How does a binder grip a surface that is both oily and charged? This site on a DUF3168 domain-containing protein consists mostly of strands, with acidic side chains and an arginine bordering hydrophobic ones. A nanobody must cover the nonpolar patches without burying unpaired charges.

The target sequence: MADGPATLLQAALIAALRADPEVAALATGGVYDEPQEHVAFPYVHLGRLDGAALRIGCHTDDDIAFSFECQSQTAAGREQVVALAHAVRVALDGVEVALPGLTLDWCDYLTTVVSRSRDGEIYTAVVAFEASLGVAA

The starting nanobody: EVQLVESGGGLVQPGGSLRLSCTASGMIGDILRMGWYRQAPGNQRELAATITITGKIRYADSVKGRFTISRDKNTVYLQMNSLKPEDTAVYYCHLLELGEGFELVRYWGQGTQVTVSS

Numbering is sequential along each chain, with no antibody scheme. Every structure and affinity verdict here is computed, and none has been checked by experiment. Each variant is built on and compared with the incumbent, the best design so far.

## Two CDR2 charges

What does K56S+R58V do? It is expected to reduce affinity sharply. Both original residues form salt bridges with the target's Asp108, and Arg58 also leans on target Trp106. The variant has no reliable pose, but losing both bridges is a plausible cause.

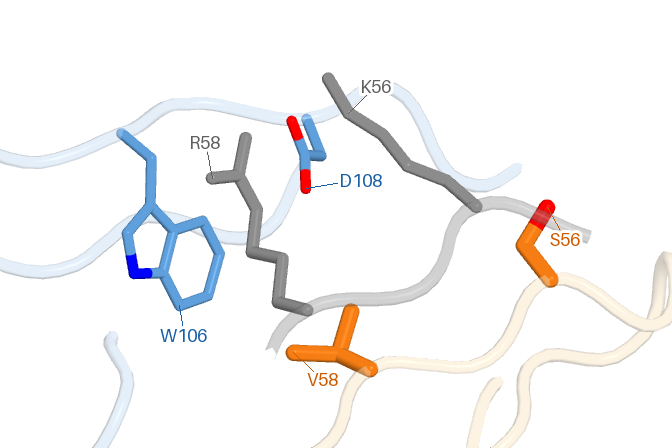
K56S+R58V beside target Trp106 and Asp108, with old side chains gray, new ones orange and target residues blue. Throughout, dashed lines are the polar contacts of just the one model drawn; the discussion ignores those that don't recur across predictions.

## Methionine and proline

How does L32M+G101P fare? A large drop in affinity is predicted. In CDR1, Met32 keeps leucine's contacts with target Leu110 and Thr111. In CDR3, Pro101 loses glycine's backbone hydrogen bond to target Arg48, and the binder's Glu103 also lets go of that arginine. Proline's rigid ring may distort the loop.

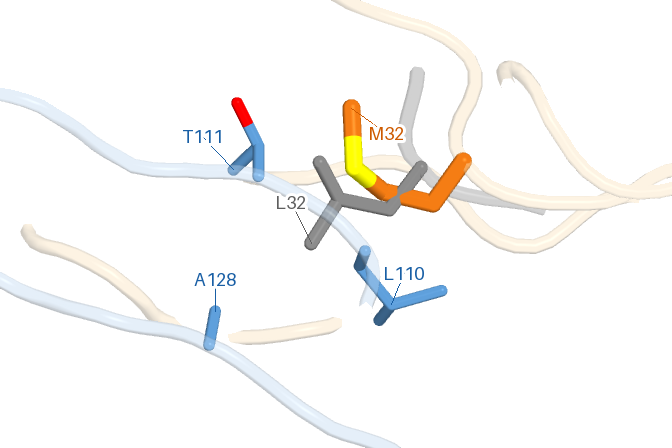
L32M near target Leu110, Thr111 and Ala128.

## Across three loops

What about R33K+T52D+I53F+G101R? Predicted affinity falls steeply, and no dependable pose emerges. In the incumbent, Thr52 and Ile53 rest on target Leu110, a poor neighbor for aspartate, while an arginine at 101 could repel target Arg48. No single substitution can be blamed.

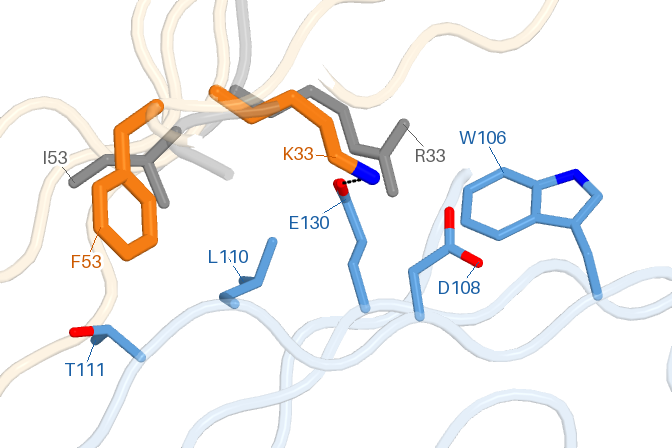
R33K+I53F with target Trp106, Asp108, Leu110 and Glu130.

## Reshaping CDR3

Where does T52I+G101T+F102G+E103D lead? It is expected to reduce affinity greatly. Ile52 adds contact with target Asp108, and Asp103 still pairs with target Arg48. However, Thr101 loses the backbone hydrogen bond and Gly102 uncovers target Val113 and Val126, probably costing hydrophobic burial.

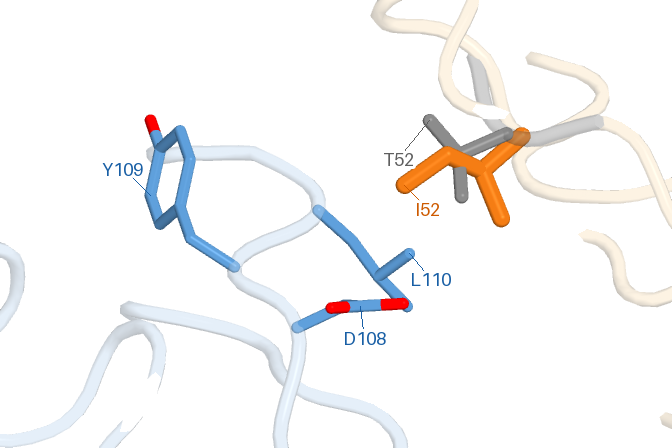
T52I beside target Asp108, Tyr109 and Leu110.

## More polar side chains

How does T54S+G101K+L104E+V105H compare? Much weaker binding is predicted. Ser54 leaves target Tyr109, Lys101 loses the bond to target Arg48, and position 105 stays unengaged. Glu104 hydrogen-bonds to the backbone of target Phe66, but gives up leucine's packing there and on Arg48, and its charge may be costly to bury.

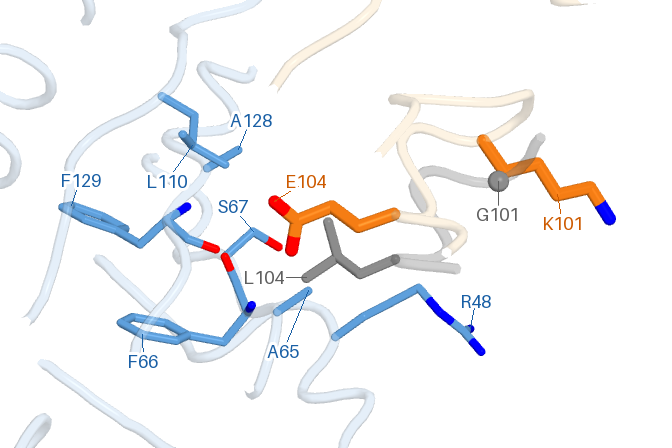
L104E+G101K around target Arg48, Ala65 and Phe66.

## A charge reversal

What follows from R33D+L96I? Modelled affinity drops heavily. Arg33 bridges target Asp108 and Glu130, whereas Asp33 sets a like charge against Glu130, which likely repels it. The pose shifts, Ile96 only grazes target Ala65 and Glu130, and the binder's Arg106 loses its own bridge to Glu130.

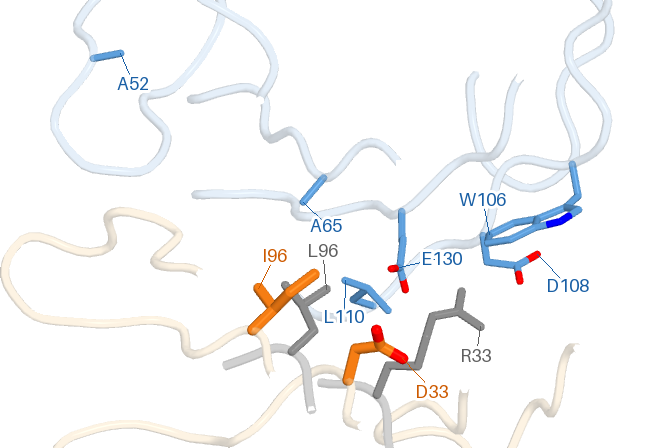
R33D+L96I near target Ala65, Asp108 and Glu130.

## Glutamine and tryptophan

What is the effect of R58Q+L104W? The pair is expected to reduce affinity substantially. Trp104 extends leucine's contacts to target Ser67 and Ala128, but binder residues 101 and 103 lose contacts with target Arg48. Gln58 trades its salt bridge to target Asp108 for a hydrogen bond. Either crowding or the missing charge could be responsible.

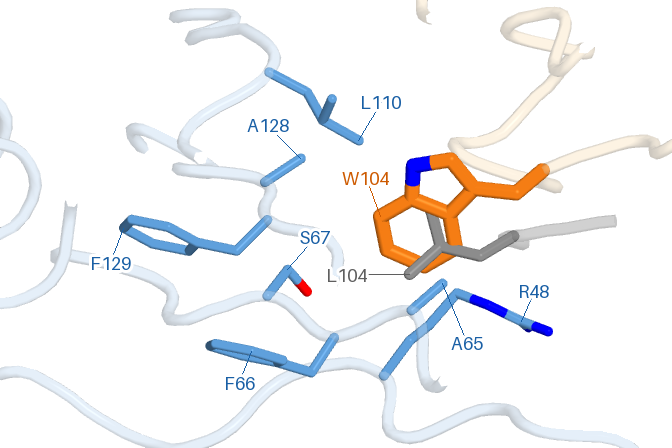
L104W among target Arg48, Ala65, Phe66, Ser67 and Ala128.

## Moving an aromatic ring

Does F102V+L104Y change things? Yes, it is expected to reduce affinity. Val102 reaches target Val126 but no longer Val113. Tyr104 gains target Asp50, Ala128 and a hydrogen bond to the Phe66 backbone, yet leaves Arg48, as does the binder's Gly101. The losses apparently outweigh the gains.

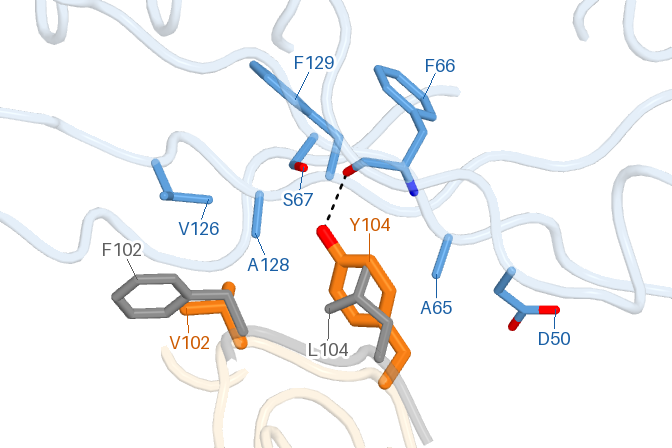
F102V+L104Y near target Asp50, Phe66, Val126 and Ala128.

## Nonpolar replacements

How does L32F+R33L+L104M+Y107F do? Predicted affinity is far lower, with no trustworthy pose to inspect. Leucine cannot replace Arg33's salt bridges to target Asp108 and Glu130, making it a suspect, though the other substitutions may contribute.

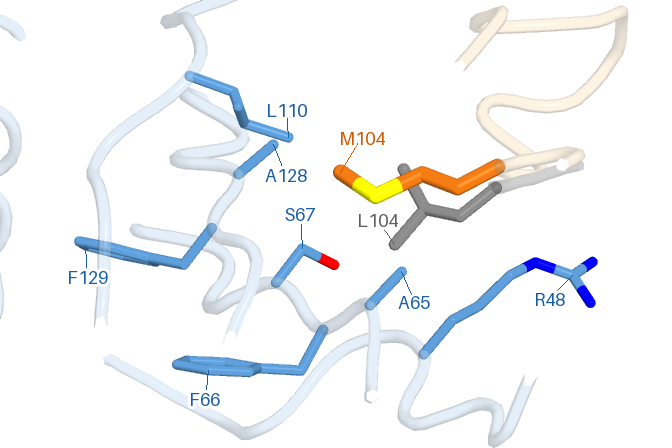
L104M by target Arg48, Ala65 and Phe66.

## Around the target's Leu110

What happens with L32H+I53V? Affinity is expected to fall considerably. His32 hydrogen-bonds to target Glu130 but leaves Thr111. The pose shifts, and the binder's Val53 and Thr52 both lose target Leu110, suggesting that a new polar bond compensates poorly for lost packing.

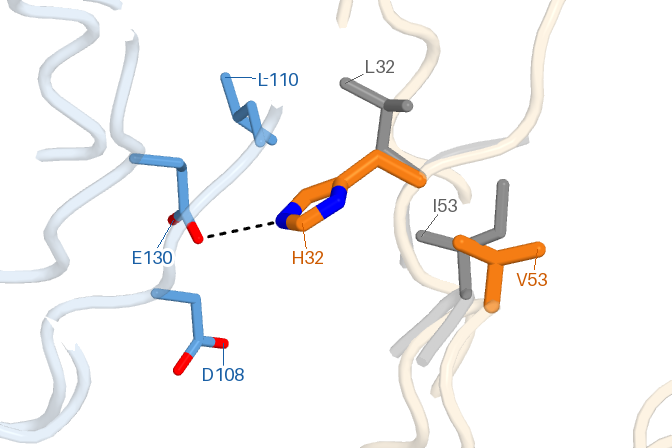
L32H+I53V with target Asp108, Leu110 and Glu130, the old binder laid onto the new pose.

## Lysine and asparagine

What does R33K+G101N bring? It is expected to enhance affinity, and it becomes the incumbent. Lys33 gives up target Trp106 and Asp108 but bridges Asp63 and Glu130, while Asn101 preserves the backbone bond to target Arg48. The binder's Arg106 adds a bridge to target Asp50, and its Thr54 reaches Leu110. Charges may now be better distributed, though neither substitution is tested alone.

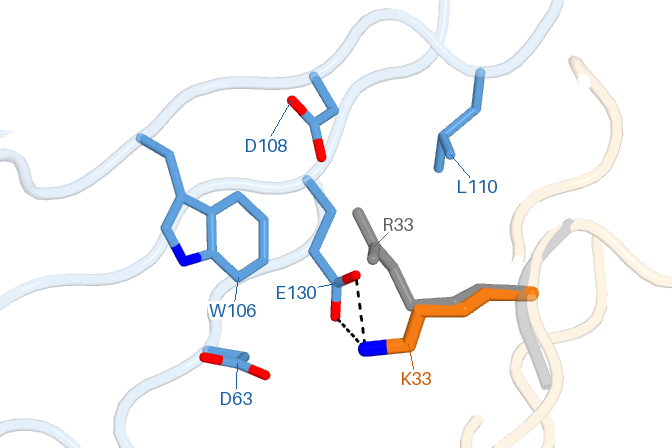
R33K among target Asp63, Trp106, Asp108 and Glu130.

## Neighbors in CDR3

Does F102H+E103D matter? It is expected to leave affinity about the same, so the incumbent stays. His102 touches only Val126 of the target's two valines, and Asp103 retains the salt bridge to target Arg48 without glutamate's packing. Both positions seem to allow some latitude.

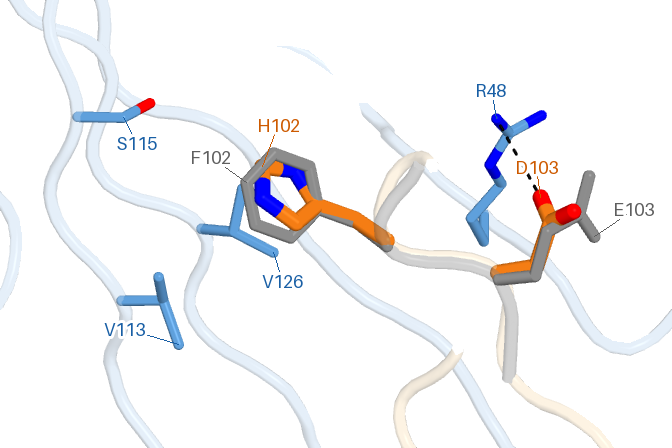
F102H+E103D near target Arg48, Val113 and Val126.

## Both sides of CDR3

How does L98F+R106L turn out? A major loss of affinity is predicted. Phe98 covers target Thr111, Val113, Val126 and Ala128, where leucine made little contact. But Leu106 touches only target His59, forfeiting arginine's bridges to Asp50 and Glu130 and its bond to the Asp63 backbone. That polar network probably matters more than the added packing.

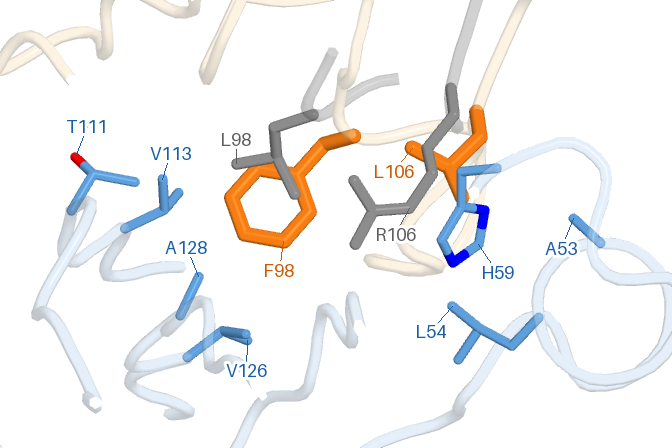
L98F+R106L with target His59, Thr111, Val113, Val126 and Ala128.

## In and beside the interface

What comes of D30L+E100P+E103D+L104F? This variant is expected to enhance affinity and takes over as the incumbent. Phe104 keeps leucine's contacts with target Arg48, Ala65 and Phe66 and adds Ser67 and Ala128. Positions 30 and 100 make no lasting contact before or after, and Asp103 now only brushes Arg48. The ring is a plausible contributor, but shedding two negative charges near an acidic target could also help.

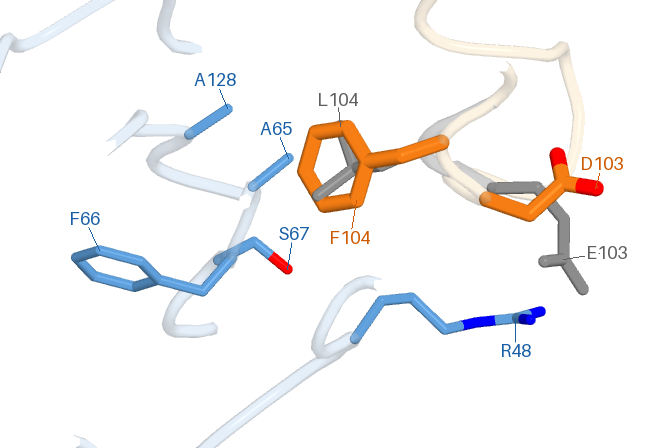
L104F+E103D against target Arg48, Ala65, Phe66, Ser67 and Ala128.

## Two phenylalanines

What does F102Y+F104A do? It is expected to reduce affinity. Tyr102 still covers target Val113 and Val126, whereas Ala104 abandons the ring's whole patch and touches only target Asp50. This points to the bulk at 104 being useful.

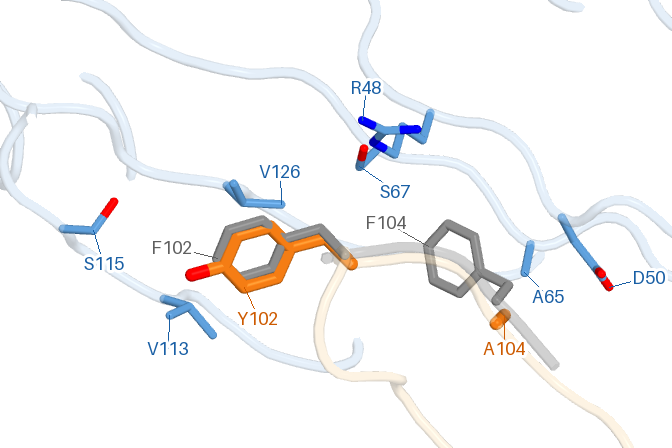
F102Y+F104A near target Arg48, Asp50, Ala65, Val113 and Val126.

## What the target asks for

The best design carries D30L+R33K+E100P+G101N+E103D+L104F. Its modelled interface is confident, and its predicted affinity is far above that of the start.

The final sequence: EVQLVESGGGLVQPGGSLRLSCTASGMIGLILKMGWYRQAPGNQRELAATITITGKIRYADSVKGRFTISRDKNTVYLQMNSLKPEDTAVYYCHLLELGPNFDFVRYWGQGTQVTVSS

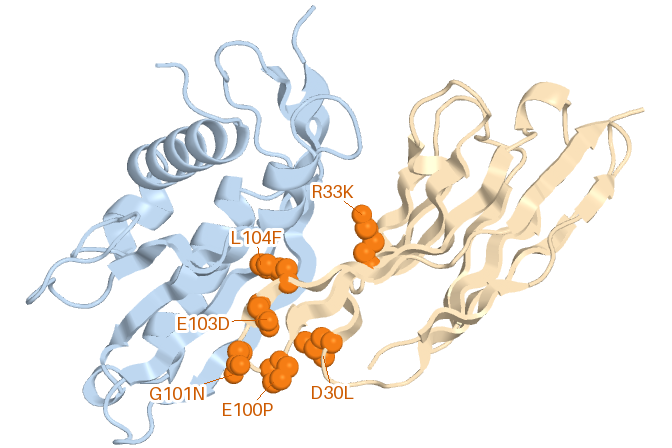
The final complex, with the target pale blue, the binder pale orange and side chains that differ from the start as orange spheres.

The predictions favor positive charges facing the target's acids: binder Lys33 at Asp63 and Glu130, Lys56 and Arg58 at Asp108, and Arg106 at Asp50 and Glu130. They also favor binder Leu32, Thr52, Ile53 and Thr54 around target Leu110, a ring at 102 by the target valines, and phenylalanine at 104 over target Ala65 and Phe66. Position 101 does best keeping its backbone bond to target Arg48.

Variants that remove those positive charges, put an acid at 33 or 104, or strip the bulk from 102 or 104 all have lower predicted affinity. Since substitutions always come in groups, these preferences are inferences, but they argue against buying extra packing at the price of the charge network.